The target is tRNA pseudouridine synthase C from Desulfoluna.

Target sequence: MEAGTMAFSRSGHYAKGAPVDDDPLMSESDIVYMDDAVVAVNKPCGMLVHRSKLDRRSPTVMRELRRLTGKMVWPVHRLDRPTSGLLLMAFSPELAAILNEGFRYHRVQKEYLAVVRGYAEEQGIVDHPVKNSRGNPKPAVSRYRRLATVELPIPVGRYETARYSLVKVALETGRYHQIRQHFHHLSHPIVGDTVYGDGRHNRLFRENLACRRLLLFSVSLTFPHPVDGRLLSLSCGLGDQERALFEDFGWAAEVPETCCGDDLKGGNDENRYSRPAPERQDDPF

Starting binder sequence: MKLTEEEIKEIIKELTEIFEEIEKIEDDEIVEKLLKELFKELREVVGDDKEQRRFLKDVFKALIMHYHGADMLDDMEDFLEMFD

Predicted complex (target, then binder):
């Protein structure tokens, strides 16, 4: 049974009609920050942000957030379906427009973690056009630094071991598949990428590490609040399986915490929208 | 000329209603053409106040993202960049 399960996963890399029980759902615990103007979520891997013609039945972040909040939501940036992590939305088109101004004037900072094949350079800038969904080139710039490396005693291709890097990526632009195309361009494709990646290394992760997803995570978002202009810094952590993987690689210190607001340094989350605290909160009201 | 806050709210309401009708159209090439024509009409209504034009362009982008997603906004980018 267990070997057959692994084989099913290998054969179904882009199978049409992916199993329904793999469709992610969201709960209130996926809300990282919320007030009257904006909401930020930790998007699950594999969940669409917006409905697509190719898959009109799967849940989307926009639909789930409307269900959870009772409000229509207005996205201000994108995440790819297989990417997980921080995604920001506004509660009106006017608020979304104000947030878009922050993107235009580069006051929004987005950071990602990615696990890539091989030993990437210690740092770099990728200033190289990427193709949009129609194949048209668009200007794109990503900056990165290598946080850690690992060498696994698992053969791959002609090599006796497999090498990977953890990189932190800061975007100047937010183009379609940008980070994925840029790291393909560098010959350090992201692990788990079925479009730009390396199938041998993806298989290594599936068969040896029980990891089937794209290892790309939106982990930090800093932006001016659209009502009062205060600078909000949000971060979010990894799911249990990915955190365990990072721990196994010796990368535990690189796993971010889920934090919100201007109290990130103190670790308090008593702001307007409390995330679940592990212990009972004294709310004397 | 400069619009009042109430006039801006009414424009946004009317745009939203038109976007809801356009969302019913399945052909993305037809949608893109209609959105381009709609934006040109928006420009005529807004006039030449630079701040209001920029704001309402950003509202229009938010409407594209909401009703059609990021790929449609990306396809419209070169067109929208022709207008300040």
């Amino acid at each position: 049974m267990e070997a057959g399960t692994m084989a099913f996963s290998r054969s179904g890399h882009y199978a049409k009609g992916a199993p329904v029980d793999d469709d992610p759902l969201m709960s209130e615990s996926d809300i990282v920050y919320m007030d009257d103007a904006v909401v930020a979520v930790n998007k699950p891997c594999g969940m669409l942000v917006h409905r697509s013609k190719l898959d009109r039945r799967s849940p989307t972040v926009m639909r789930e957030l409307r269900r959870l909040t009772g409000k229509m939501v207005w996205p201000v940036h994108r995440l790819d379906r297989p990417t997980s992590g921080l995604l920001l939305m506004a509660f009106s088109p006017e608020l979304a427009a104000i947030l878009n101004e922050g993107f235009r004037y580069h006051r929004v900072q987005k950071e990602y973690l990615a696990v890539v094949r091989g030993y990437a350079e210690e740092q770099g800038i990728v200033d190289h056009p990427v193709k949009n969904s129609r194949g048209n080139p668009k200007p794109a710039v990503s900056r990165y630094r290598r946080l850690a490396t690992v060498e696994l005693p698992i053969p791959v291709g002609r090599y006796e071991t497999a090498r990977y890097s953890l990189v932190k990526v800061a975007l100047e632009t937010g183009r379609y598949h940008q980070i994925r195309q840029h790291f393909h361009h560098l010959s350090h494709p992201i692990v788990g990428d079925t479009v730009y990646g390396d199938g041998r290394h993806n298989r290594l992760f599936r068969e040896n590490l029980a990891c089937r997803r794209l290892l790309l995570f939106s982990v930090s978002l800093t932006f001016p609040h659209p009502v009062d202009g205060r600078l909000l810094s949000l971060s979010c952590g990894l799911g249990d399986q990915e955190r365990a993987l990072f721990e196994d690689f010796g990368w535990a210190a690189e796993v971010p915490e889920t934090c919100c607001g201007d109290d990130l340094k103190g670790g308090n989350d008593e702001n307007r929208y409390s995330r679940p605290a592990p212990e009972r909160q004294d709310d004397p009201f | 000329m400069k619009l009042t806050e109430e006039e801006i709210k009414e424009i946004i309401k009317e745009l939203t209603e038109i976007f809801e009708e356009i969302e019913k159209i399945e052909d993305d090439e037809i949608v893109e053409k209609l959105l381009k024509e709609l934006f040109k009409e928006l420009r005529e209504v807004v006039g030449d106040d630079k701040e209001q034009r920029r704001f309402l362009k950003d509202v229009f982008k938010a409407l594209i993202m909401h009703y059609h997603g990021a790929d449609m906004l990306d396809d419209m980018e070169d067109f929208l960049e022709m207008f300040d």

All structures and effects described here are model predictions, untested by experiment.

In the binder's fourth helix, A70 rests against target R78, and D75 forms a salt bridge with target R134. Does A70P/D75R improve predicted binding?

Result: No, it's roughly neutral. P70 adds contact with target H50, while R75 puts a positive charge beside R134. Gains and losses may cancel, and the starting sequence remains the working design.

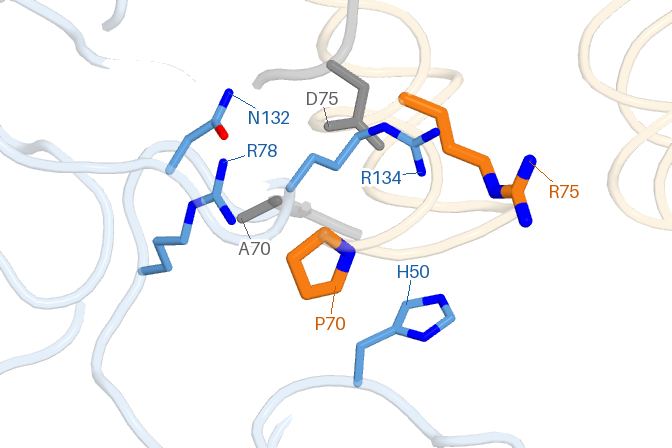
A70P/D75R near target H50, R78, N132 and R134, with old side chains in gray, new ones in orange and target residues in blue. Each close-up shows one of several predicted models, with close polar atoms joined by dashes; a bond that most other predictions lack is treated as absent in the text.

Binder H68, in the third helix, only grazes target H50. True or false: H68L/D75R, which again replaces the partner of R134, would cost some binding.

Result: False; predicted binding is retained. L68 stays peripheral, and binder D74 and E81 gain salt bridges to target R78 and K138, perhaps offsetting the lost one. The working design is unchanged.

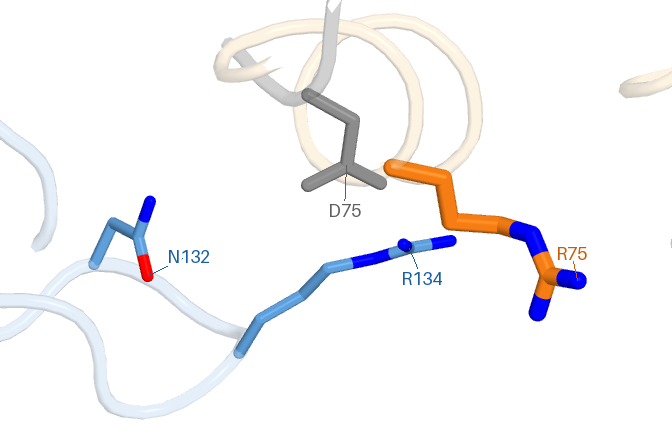
D75R with target N132 and R134.

Binder Y67 lies against target W74, and the backbone of loop residue G69 hydrogen-bonds to target H50. What's the verdict on Y67T/G69N?

Result: Strongly unfavourable, with much weaker predicted binding, so both mutations are dropped. The model cannot place this binder reliably, leaving no contacts to interpret. Losing an aromatic partner for W74 or glycine's backbone freedom could be responsible.

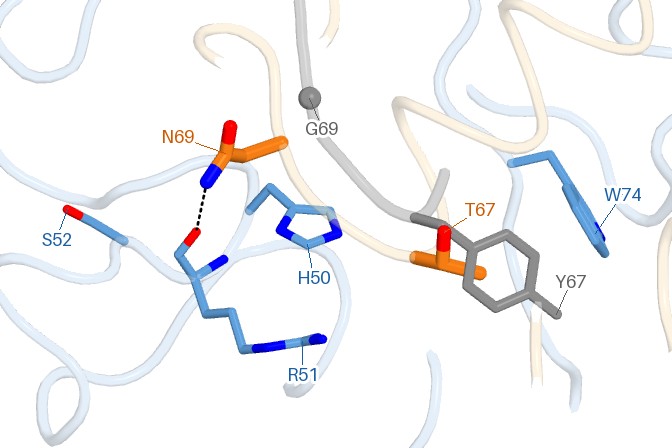
Y67T/G69N with target H50, R51, S52 and W74.

K61, in the binder's third helix, sits near the similarly charged target R104, while D75 pairs with R134. Would the binder bind better or worse after K61I/D75R?

Result: Better, the model predicts, and this becomes the working design. I61 lightly touches target N100, R75 skims R134, and binder V59 settles against target A97. Relief of repulsion near R104 is a plausible reason, since the earlier D75R variants were neutral, but K61I is not tested alone.

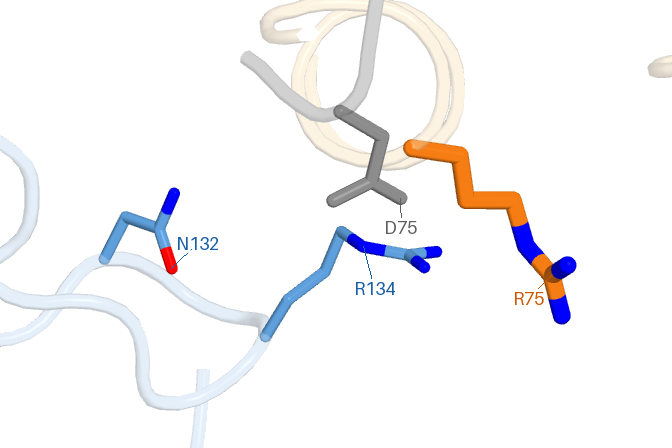
D75R beside target N132 and R134.

Binder loop residue E26 makes a salt bridge with target R56 and a backbone hydrogen bond to K53. E32, in the second helix, now only brushes target R134. Is E26M/E32H likely to strengthen binding?

Result: No, it's predicted to be neutral, and it is not kept. M26 scarcely reaches R56, and H32 has no lasting contact. The polar links at this edge seem dispensable, perhaps because water competes for them.

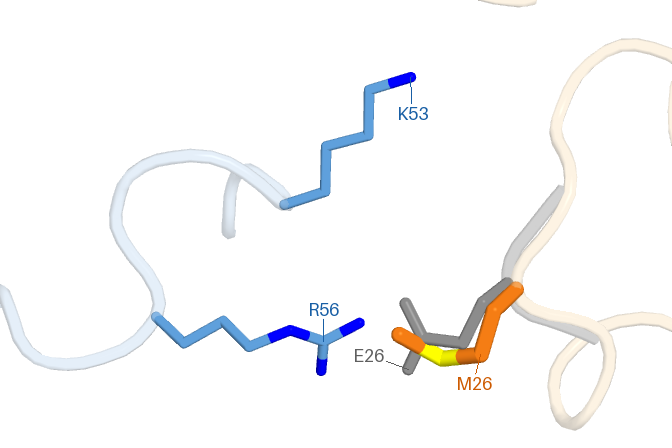
E26M with target K53 and R56.

A62, in the binder's third helix, lightly touches target W74, P93, A96 and N100. D78, in the fourth, hydrogen-bonds to target N136 and pairs with K138. How does predicted affinity change with A62G/D78E?

Result: It falls sharply, and the variant is discarded. E78 keeps the salt bridge but loses N136, while G62 loses P93 and A96. Glycine may leave a gap and loosen the helix, though either mutation could contribute.

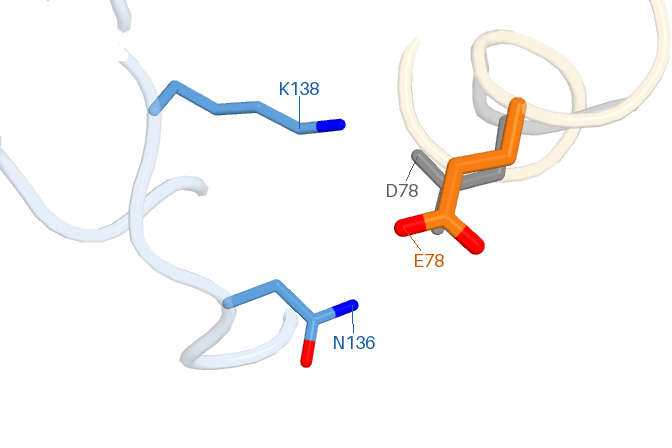
D78E with target N136 and K138.

Binder M65, in the third helix, lies on target P75, and the G69 backbone bonds to target H50. Does M65R/G69W improve predicted binding?

Result: No, it makes it worse, and neither mutation stays. R65 adds hydrogen bonds to target N100 and the V76 backbone, and W69 spreads across target R51, S52, K53 and R56. However, the backbone bonds from binder residues 66 and 69 to H50 disappear, suggesting that added contacts cannot make up for a displaced loop.

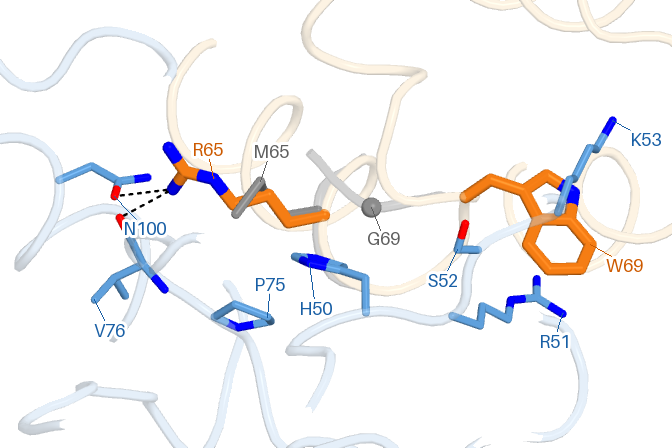
M65R/G69W with target H50, R51, S52, K53, P75, V76 and N100.

I12, in the binder's first helix, leans on target E94, while E26 engages target K53 and R56. True or false: I12H/E26R would cost some binding.

Result: True, predicted binding drops, so the working design stands. H12 reaches target P93 and hydrogen-bonds to E94, but R26 faces the positive R56, and binder V59 leaves target A97. Since methionine at 26 was tolerated, repulsion or disturbed packing seems likelier than the missing salt bridge.

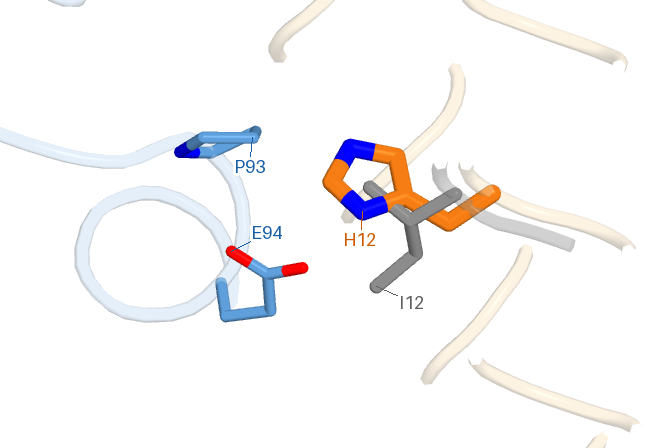
I12H with target P93 and E94.

Binder H68 sits at the fringe of target H50, and D78 holds target N136 and K138. What's the verdict on H68A/D78S?

Result: Unfavourable, with weaker predicted binding, and it is set aside. A68 remains marginal, while S78 gives up both the hydrogen bond and the salt bridge. Losing an acid beside K138 may explain the drop, although a cost from H68A cannot be excluded.

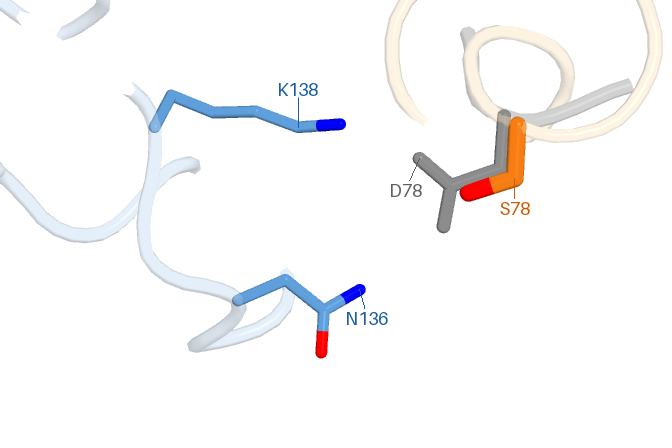
D78S with target N136 and K138.

Binder Y67 rests on target W74, whereas D71, in the fourth helix, now has no stable target partner. Would the binder bind better or worse after Y67E/D71N?

Result: Worse, according to the model, so neither is adopted. E67 leaves W74 and only skirts target H50 and R51, N71 stays unengaged, and binder H66 loses target M72. As with Y67T, removing the ring plausibly weakens this hydrophobic patch.

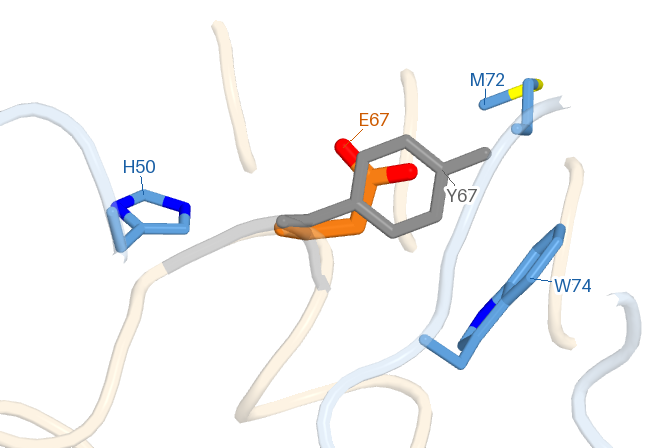
Y67E with target H50, M72 and W74.

E77, in the binder's fourth helix, hydrogen-bonds to target N132 and lies against K138, while E26 contacts target K53 and R56. Is E26P/E77F likely to strengthen binding?

Result: No, it is predicted to weaken it, and the variant is dropped. P26 has no steady partner, F77 only glances off target K138 and R175, and binder E81 loses its salt bridge to K138. Phenylalanine probably suits this charged patch poorly, and proline may also strain the loop.

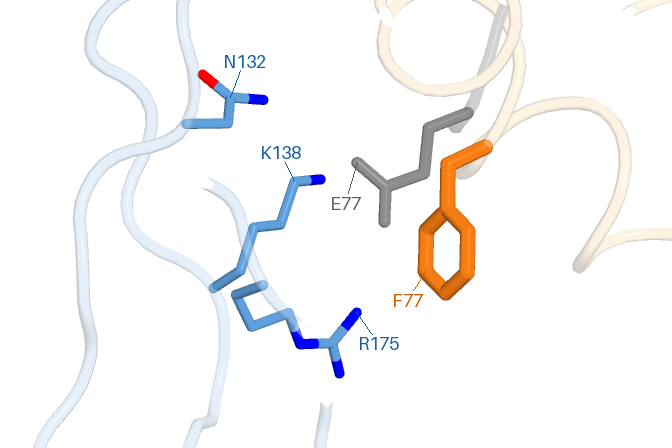
E77F with target N132, K138 and R175.

E41, in the binder's second helix, makes no steady target contact, and A70 touches target R78. How does predicted affinity change with E41K/A70P?

Result: It rises, giving a new working design. P70 meets both H50 and R78 on the target, the backbone of binder M65 gains a hydrogen bond to H50, and K41 stays off the interface. Proline may steady the start of the fourth helix, but A70P was neutral alongside D75R earlier, so the gain may depend on context or on K41.

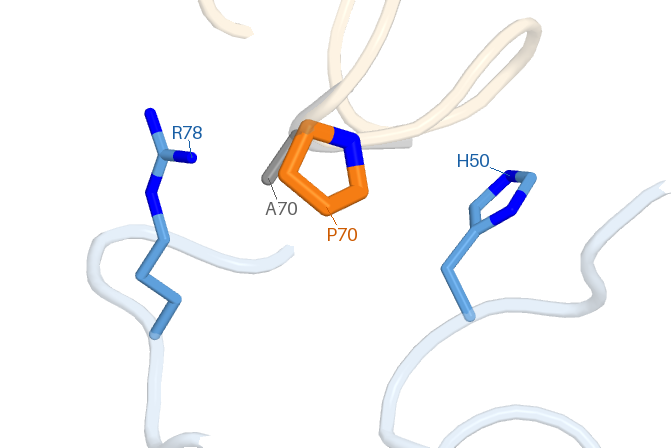
A70P with target H50 and R78.

Binder A62 sits lightly among target W74, P93, A96 and N100, and P70 contacts target H50 and R78. Does A62D/P70A improve predicted binding?

Result: No, it makes it much worse, so A62 and P70 stay. D62 hydrogen-bonds to N100, but A70 loses H50, and binder F55 and D58 lose contact with target E94 and N100, respectively. A charge in this tight, largely nonpolar spot probably adds to any cost of removing proline.

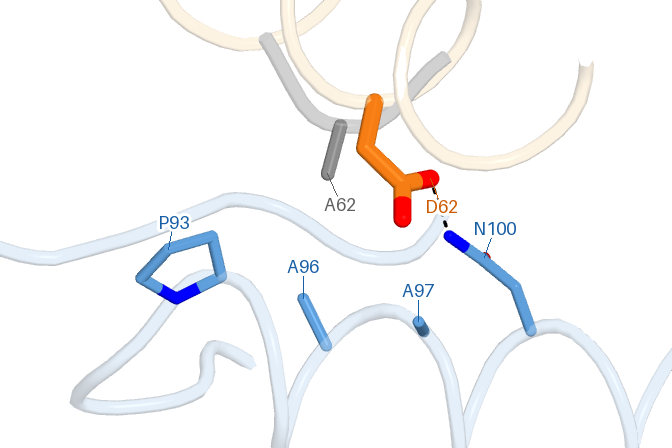
A62D with target P93, A96, A97 and N100.

R54, in the binder's third helix, hydrogen-bonds to target Y105, and L73, in the fourth, just reaches target R78. True or false: R54M/L73V would cost some binding.

Result: False; it gains predicted binding and becomes the working design. M54 lies along target R104, V73 stays marginal, and binder E77 regains a salt bridge with target K138. Methionine may suit R104 by offering a nonpolar surface without a like charge, though the two mutations are not separated.

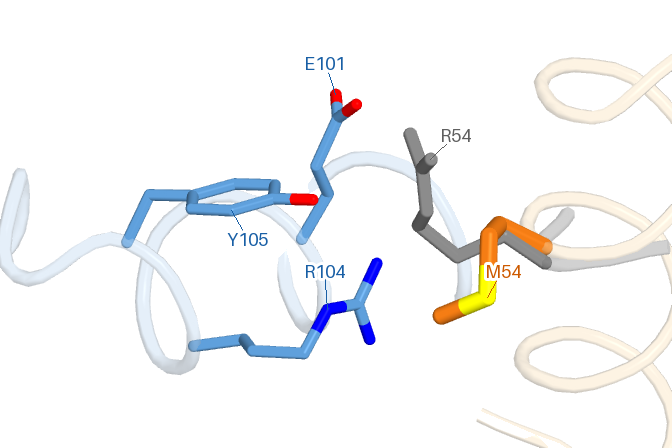
R54M with target E101, R104 and Y105.

R43, in the binder's second helix, has no lasting target contact, while L63, in the third, presses against target W74. What's the verdict on R43M/L63A?

Result: Neutral. Predicted binding is unchanged, and the variant is not kept. M43 stays unengaged and A63 hardly reaches W74, but binder V59 gains contact with target P93, which may compensate.

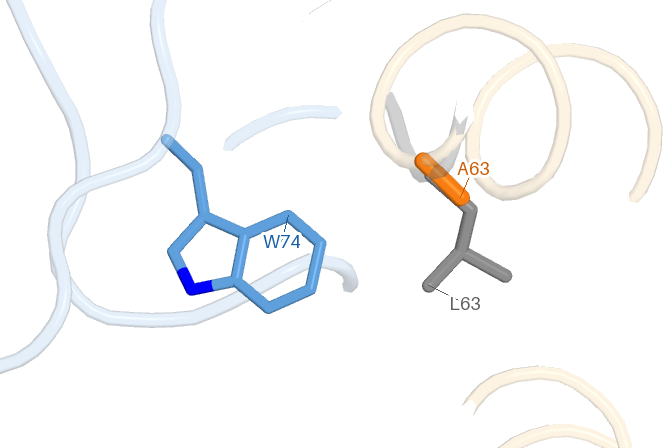
L63A with target W74.

The best design carries E41K/R54M/K61I/A70P/L73V/D75R and is predicted to bind far better than the start, with a confidently modelled interface.

Final sequence: MKLTEEEIKEIIKELTEIFEEIEKIEDDEIVEKLLKELFKKLREVVGDDKEQRMFLKDVFIALIMHYHGPDMVDRMEDFLEMFD

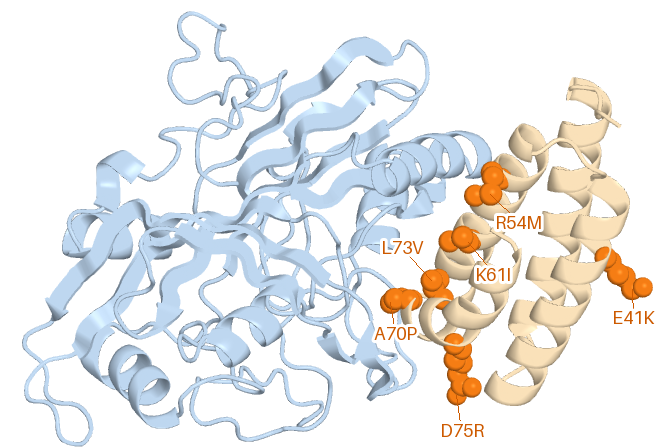
The final complex, with the target in pale blue, the binder in pale orange and side chains that differ from the start as orange spheres.

What does this target want from a binder? Paired mutations make the individual lessons tentative, but the predictions favor a third helix that lays F55 and V59 against target A97, and H66 and Y67 against target W74. They favor a ring at binder position 67 and alanine at 62, while 63 tolerates a smaller side chain. Binder G69 and P70 suit the turn beside target H50, where preserving backbone hydrogen bonds seems more useful than adding bulk.

Near target R104, the predictions favor nonpolar residues at binder positions 54 and 61, with D58 supplying the opposite charge. Acids at binder positions 74, 77 and 78 complement target R78, K138 and R175, whereas the salt bridges from 26 and 75 appear optional. The changes to avoid are glycine or aspartate at binder position 62, replacing Y67 or G69, removing the acids facing target K138, and putting arginine opposite target R56.